A minibinder for the acetolactate synthase small subunit

The target is the acetolactate synthase small subunit from a Marinimicrobia bacterium.

Target sequence: MIVKQTIITYVKDEPGVLNRIASHFYRLNYNIESIAAGRSEVRGITRLTIVCNHTDDYNQSLIKNHLEDLDTVLDVIDISNVPSVLREHALVKLKPGKKGMSLLNDLVSEKGAKIIDNDNSICIVEATGEVEEVENLIKKLKQFEILEIMRSGKVAMVKVDQDEHRVEIEEMKRQKGWTTQQISDALY

Starting binder sequence: GRTLVVSTSEQFMTKEFILAVLKAFLGDDKITVEKKGNRLIVTTSDGDIYDAPSSKTNLTLDID

Predicted complex (target, then binder):
């Protein structure tokens, strides 16, 4: 049986950190489905949303415990069973062809979808929303000739009424002693 | 089918990172990758070949 986990990871912004994170998933026989990484609200700290799966004989905390041992990791939060928002954004460049603009307009009339650019033969469709909604639209758009697709990956955040899962990354960064004054320290 | 989506800043989209994620997605430690324009060609240890759109910040791989 396959079990899905959604993991939020805050890491130091330095070369090789994401490679080390991804390698732990492989070494522990996790399957990564999605990684979305970007700057967090704190300078020098990257926030990752990782969606992965594994067999049901795994300890739920296995990946969290291994990642927490990395010296570049500030915090790891398993939000798999926490009320959260889980969203994705996609851009799809396609040719409507003989199936036509009428069919495409019907498909994108749903919430979270629209044509954002077009000429006589090529359209760019934007889809934003819950992960399942974006996935379903992309599946329907594949009936057209797809020229290019970009997906943001899955992003997640615990809902506002989940105060016990609130992350204090500024304080955690301070406790690690991380600083941006590296030139004077390098001269000792 | 399964789909892998990777999205990160350009500084983190290295060959080493892409390989680590692909190994974890495919369950295969002997894969190779080759970039051809905006496509990434992935070859597994069994000889399967996948062709994925990629950029400096994004990789999407569908498998059935």
């Amino acid at each position: 049986m396959i079990v899905k986990q959604t993991i939020i990871t805050y890491v130091k912004d330095e070369p090789g950190v994401l490679n080390r994170i991804a390698s732990h998933f492989y070494r522990l026989n996790y399957n990564i489905e999605s990684i979305a990484a970007g700057r967090s609200e704190v300078r020098g700290i990257t926030r990752l949303t990782i969606v992965c799966n594994h067999t049901d004989d795994y300890n739920q905390s296995l990946i969290k415990n291994h990642l927490e041992d990395l010296d570049t990791v500030l915090d790891v939060i398993d939000i798999s069973n926490v009320p959260s928002v889980l969203r994705e954004h996609a851009l799809v460049k396609l040719k409507p062809g003989k199936k036509g603009m009428s069919l495409l307009n019907d498909l994108v009339s749903e919430k979270g979808a629209k044509i954002i650019d077009n000429d006589n033969s090529i359209c760019i469709v934007e889809a934003t929303g819950e992960v399942e909604e974006v996935e379903n639209l992309i599946k329907k758009l594949k009936q057209f000739e797809i020229l290019e697709i970009m997906r943001s990956g899955k992003v997640a955040m615990v809902k506002v009424d989940q105060d016990e899962h609130r992350v204090e990354i500024e304080e955690m960064k301070r406790q690690k002693g991380w600083t941006t004054q590296q030139i004077s320290d390098a001269l000792y | 089918g399964r789909t892998l989506v990777v999205s990160t800043s350009e500084q983190f989209m290295t060959k080493e990172f892409i390989l680590a994620v692909l190994k974890a997605f495919l369950g295969d430690d002997k894969i190779t990758v080759e970039k051809k324009g905006n496509r990434l060609i992935v070859t597994t240890s069994d000889g399967d070949i996948y062709d994925a759109p990629s950029s400096k910040t994004n990789l999407t791989l569908d498998i059935d």

All structures and binding effects described here are inferred by computation, and none has been observed experimentally.

The first mutant carries V21D, and its predicted engagement with the target falls far below that of the parent, meaning the best design so far. V21 lies in the binder's first helix and rests against the target's I35. With aspartate there, no reliable bound arrangement emerges, so there are no new contacts to inspect. The likely problem is that a charged group must shed water to sit against a hydrocarbon side chain, and gets little in return. The starting design remains the parent.

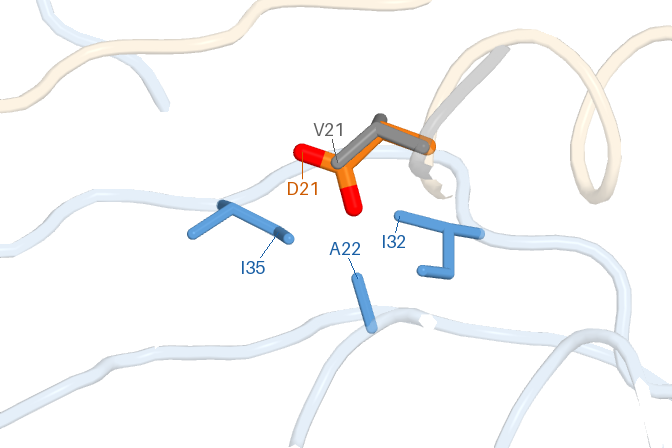
V21D laid onto the parent's pose near target A22, I32 and I35, with the old side chain in gray, the new one in orange and target residues in blue. Throughout, dashed lines are the polar contacts of just the one model drawn; a bond that most other predictions lack is treated as absent in the text.

The next mutant combines D29N and N58K, and our calculations indicate that the pair disfavors complex formation. In a binder loop, N29 keeps the backbone hydrogen bond and packing that D29 has with target Y26. In the fifth strand, K58 lies against target M150 and R151, which N58 only grazes. Elsewhere, binder S7 trades contact with target S152 for A36, binder F12 leaves target V17, and binder D62 loses its salt bridge to target K142. These losses, or a positive charge placed beside R151, may explain the decline, but neither replacement can be singled out. Both are dropped.

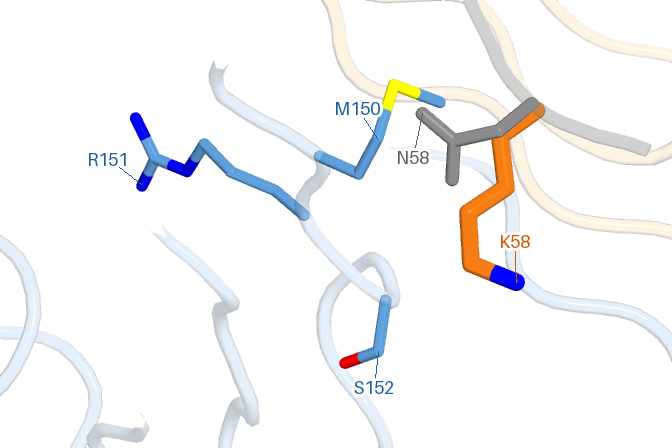
N58K beside target M150, R151 and S152.

Applied to the parent, S9P is predicted to favor binding. S9 sits in the loop after the binder's first strand and hardly reaches target A37. Proline settles against both A37 and G38, while the neighboring binder T8 gains contact with target L18 and A37. The proline ring plausibly suits these small target residues, and it may also stiffen the loop. This mutant becomes the parent.

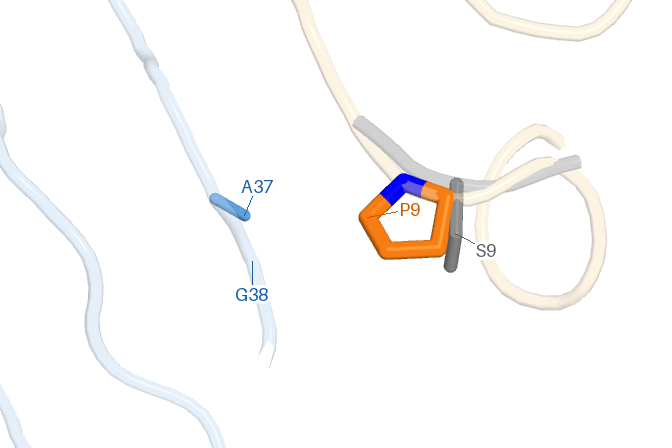
S9P beside target A37 and G38.

With L4T and D29G together, predicted target engagement drops sharply. L4, in the binder's first strand, covers target I32 and E33, whereas threonine makes a hydrogen bond to the I32 backbone instead. In the loop, G29 retains only a trace of the contact between D29 and target Y26. A new hydrogen bond apparently cannot make up for reduced packing at both places, though this mutant does not reveal how the cost is divided. The parent stays.

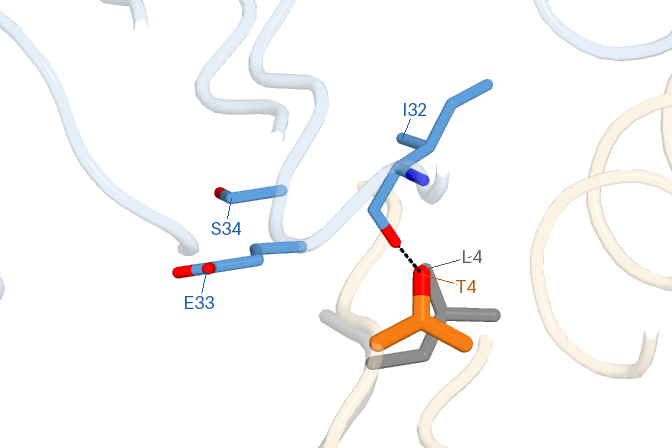
L4T beside target I32, E33 and S34.

Our calculations indicate that S7E is about neutral toward complex formation. S7 belongs to the binder's first strand, which pairs with the target through backbone hydrogen bonds, here to I35 and A37. Glutamate preserves these and still touches target S152, but loses serine's hydrogen bond to the S152 backbone. Binder P9 also picks up contact with target Y188. The tolerance suggests that the backbone does most of the work at this position. S7 is retained.

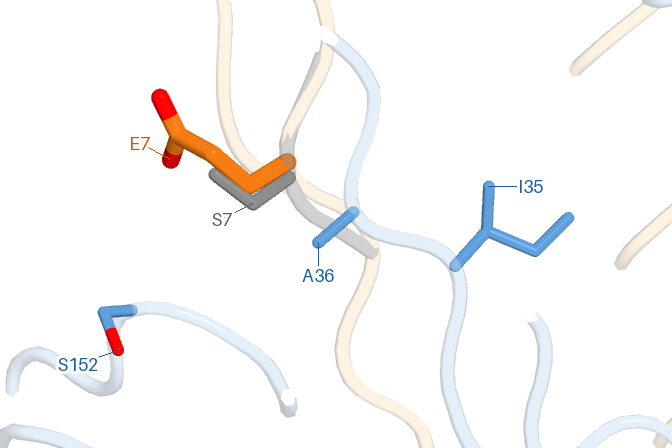
S7E beside target I35, A36 and S152.

Introduced into the parent, D62E is expected to leave binding much the same. Either acidic side chain can form the salt bridge from the binder's fifth strand to target K142, probably because lysine is flexible enough to accommodate the extra length. The hydrogen bond from binder S7 to target S152 disappears here too, again with no evident cost. The parent is unchanged.

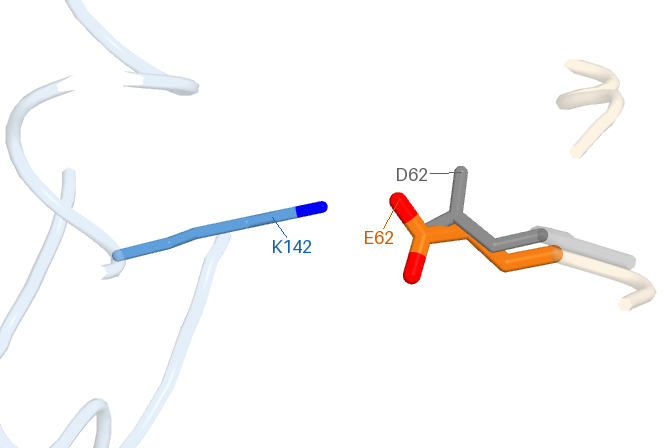
D62E beside target K142.

For A24H, modelled engagement is reduced relative to the parent. A24, in the binder's first helix, nestles against target Y26 and I32. Histidine keeps Y26, loses I32, touches N31 and forms a hydrogen bond to the backbone of target Y30. Binder E16 and D29 gain hydrogen bonds to target N19 and Y26, respectively, and binder P53 meets target I149. However, binder A20 loses its packing against target A22, and binder K23 and D29 lose theirs against Y26. The bulky polar ring seems to disturb the seating of the helix by more than the added hydrogen bonds repay. Alanine stays.

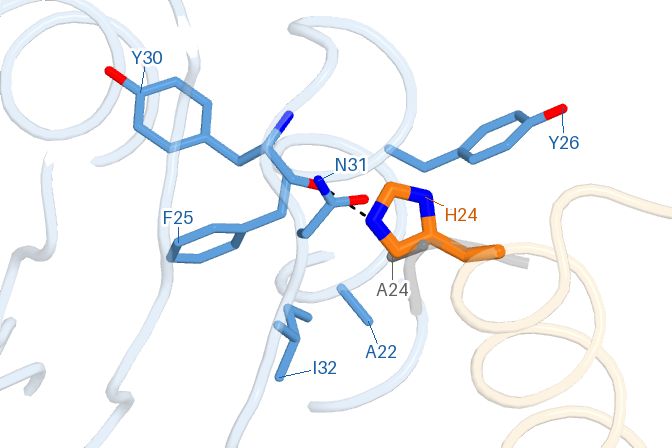
A24H among target A22, F25, Y26, Y30, N31 and I32.

Our calculations indicate that T8A favors complex formation. T8 ends the binder's first strand and leans on target L18 and A37. Alanine only brushes them, and binder S7 loses its packing against target S152. The contacts do not explain the gain, since they become sparser. Relief of crowding or removal of a poorly satisfied hydroxyl is possible, but speculative. T8A joins S9P in the new parent.

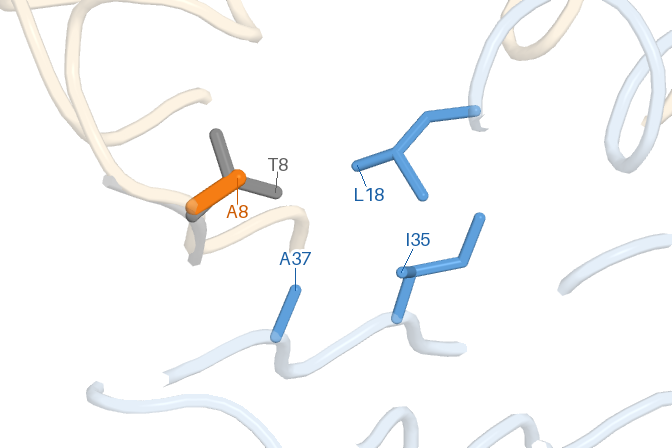
T8A beside target L18, I35 and A37.

Applied to this parent, T60V is predicted to be roughly binding-neutral. T60, in the binder's fifth strand, makes only glancing contact with target R151. Valine has a similar shape, with a methyl group in place of the hydroxyl, and sits more fully against that arginine. The added contact seems too modest to matter alone, and the replacement is not adopted.

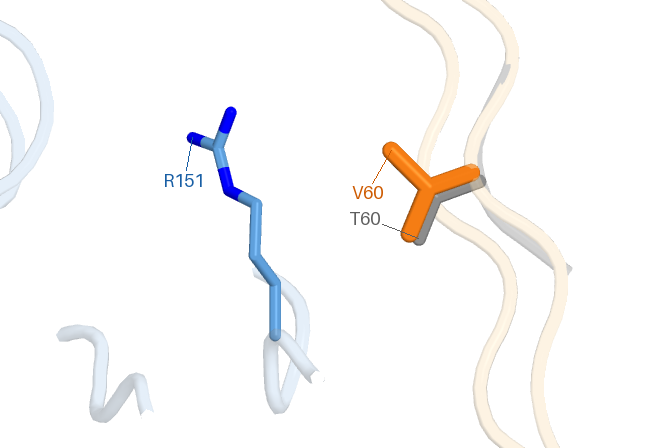
T60V beside target R151.

With A24V, predicted engagement is comparable to the parent's. In this parent, the helix residue A24 touches target F25, Y26 and I32, and valine keeps them all while adding N31. In exchange, binder L4 loses contact with target E33, and binder A20 with target A22. Read alongside A24H, this suggests that the site accepts a somewhat larger side chain that is nonpolar and stays against I32. With no clear gain, A24 is kept.

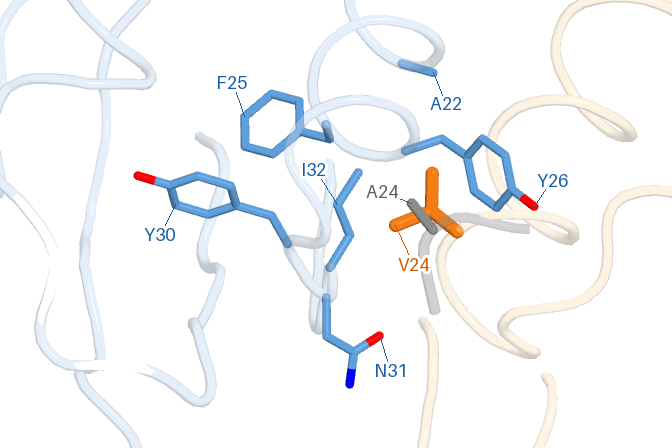
A24V among target A22, F25, Y26, Y30, N31 and I32.

Our calculations indicate that R2N has little effect on complex formation. R2, near the start of the binder's first strand, just skims target N31, and asparagine makes no lasting contact with the target. There is probably little to lose at this edge of the interface. The parent stands.

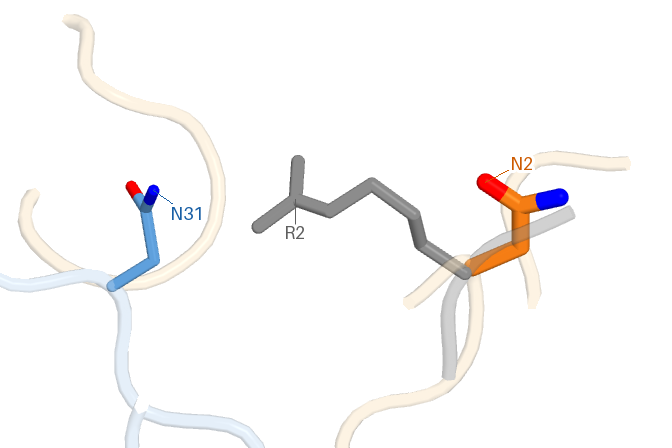
R2N near target N31.

Placed in the parent, Q11R is expected to leave binding about level. Q11, in the loop before the binder's first helix, has no persistent target partner, while arginine reaches target D13 and forms a salt bridge. Such a pair can look valuable, but both charges already interact well with water, and holding a long side chain still has a cost. That may be why no benefit appears, and Q11 remains.

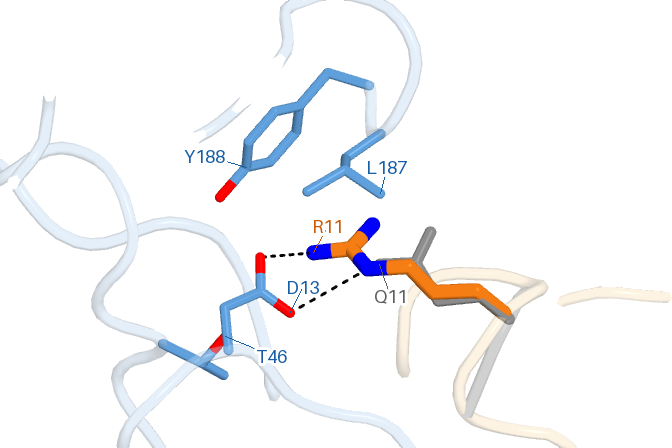
Q11R near target D13, T46, L187 and Y188.

Modelled engagement for E16D is similar to that of the parent. Both glutamate and the shorter aspartate make only marginal contact from the binder's first helix to target N19. The charge is conserved and no substantial interaction changes, which fits the outcome. The replacement is not carried forward.

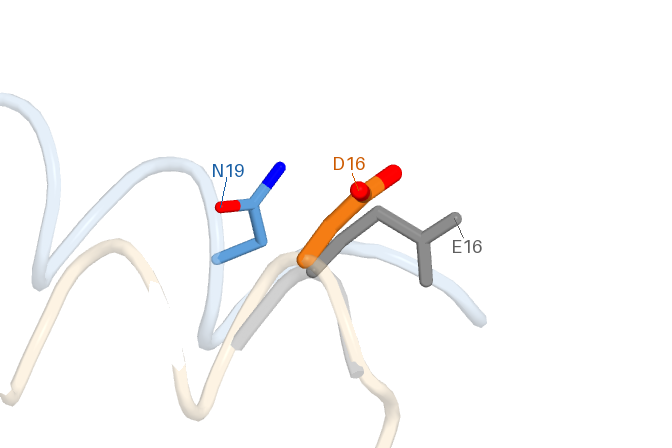
E16D near target N19.

Our calculations indicate that L4G disfavors complex formation. Removing the leucine side chain from the binder's first strand abolishes its contact with target I32 and leaves only a faint one with E33. Binder F25 now meets I32, but apparently does not compensate. Glycine may also loosen the strand. This single replacement supports a need for nonpolar bulk at position 4, consistent with the earlier mutant containing L4T. Leucine is kept.

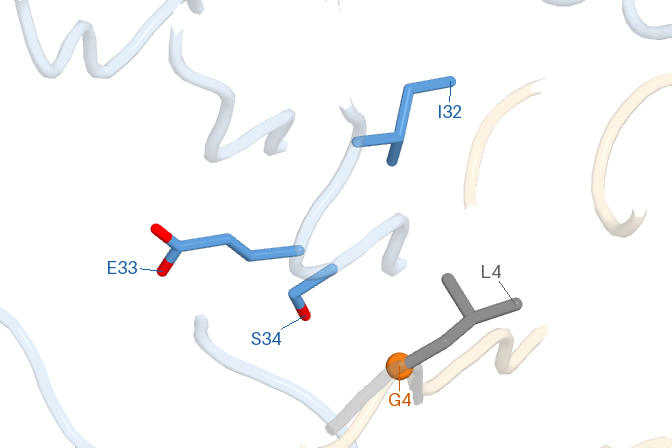
L4G beside target I32, E33 and S34.

Applied to the parent, G27N is predicted to make little difference to binding. G27 lies in the loop after the binder's first helix, at the fringe of target Y26. Asparagine extends toward target N29 and N31 as well, but all these contacts are light and probably contribute little. The parent is again unchanged.

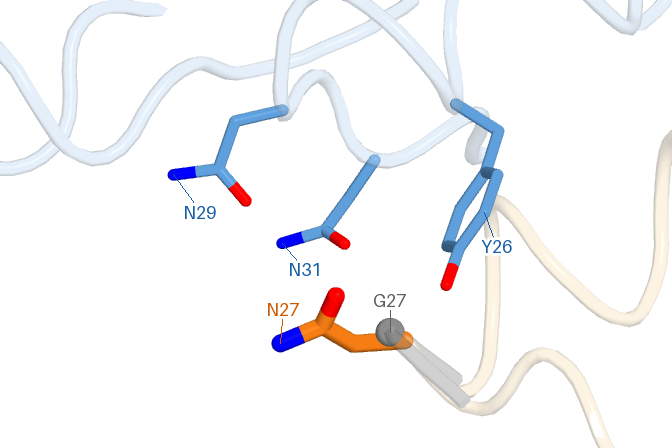
G27N near target Y26, N29 and N31.

With P53F and T60V together, predicted engagement improves on the parent. P53, in the binder's fourth strand, has no stable target contact, whereas phenylalanine spreads across target I146, E148 and I149. V60 touches both I149 and R151, where T60 only grazes R151. Binder N38 also gains a hydrogen bond to the backbone of target L147, and binder S7 regains contact with target S152. Since T60V alone is neutral in the same parent, the gain appears to depend on P53F, plausibly because its ring covers exposed nonpolar surface. Valine may still assist, as P53F is not tested alone. Both replacements are kept.

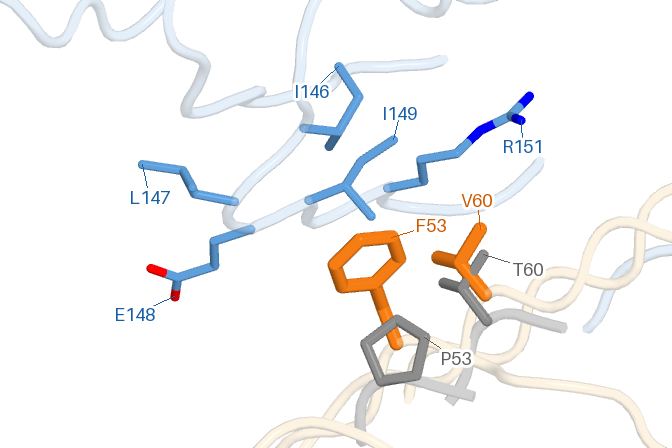
P53F and T60V beside target I146, L147, E148, I149 and R151.

This mutant is the best design overall. It carries T8A, S9P, P53F and T60V, has a confidently modelled interface, and is predicted to bind far better than the starting design.

Final binder sequence: GRTLVVSAPEQFMTKEFILAVLKAFLGDDKITVEKKGNRLIVTTSDGDIYDAFSSKTNLVLDID

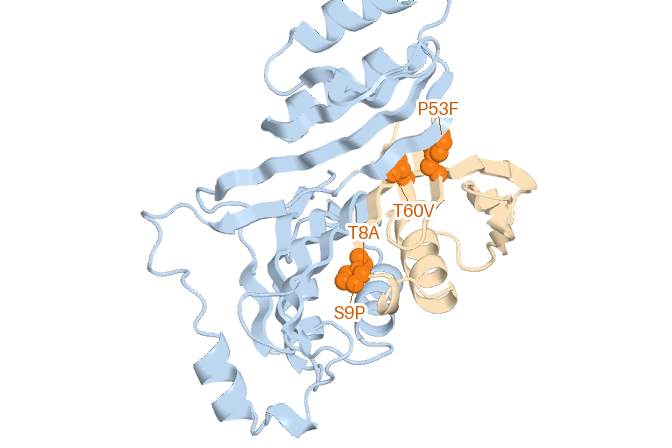
The whole final complex, with the target in pale blue, the binder in pale orange and side chains that differ from the start as orange spheres.

For this target, the predictions favor a binder strand whose backbone, at V5 and S7, pairs with target E33, I35 and A37. That strand does best with a substantial nonpolar side chain at position 4 against target I32, followed by a small alanine at 8 and a proline at 9 beside target A37 and G38. Binder F12 and F17, never varied here, cover the nonpolar surface around target L18. Along the helix, the predictions favor valine over aspartate at 21 near target I35, and alanine or valine at 24 against target Y26 and I32.

Around target I146 and I149, the models favor an aromatic ring at binder position 53, accompanied by valine at 60, while either acidic residue at 62 can pair with target K142. They disfavor burying an acid at 21, placing histidine at 24 or stripping the side chain from 4, and they caution against the combinations L4T with D29G and D29N with N58K. Replacements at the peripheral binder positions 2, 11, 16 and 27 change little, and an extra hydrogen bond or salt bridge is not in itself a sign of stronger predicted binding.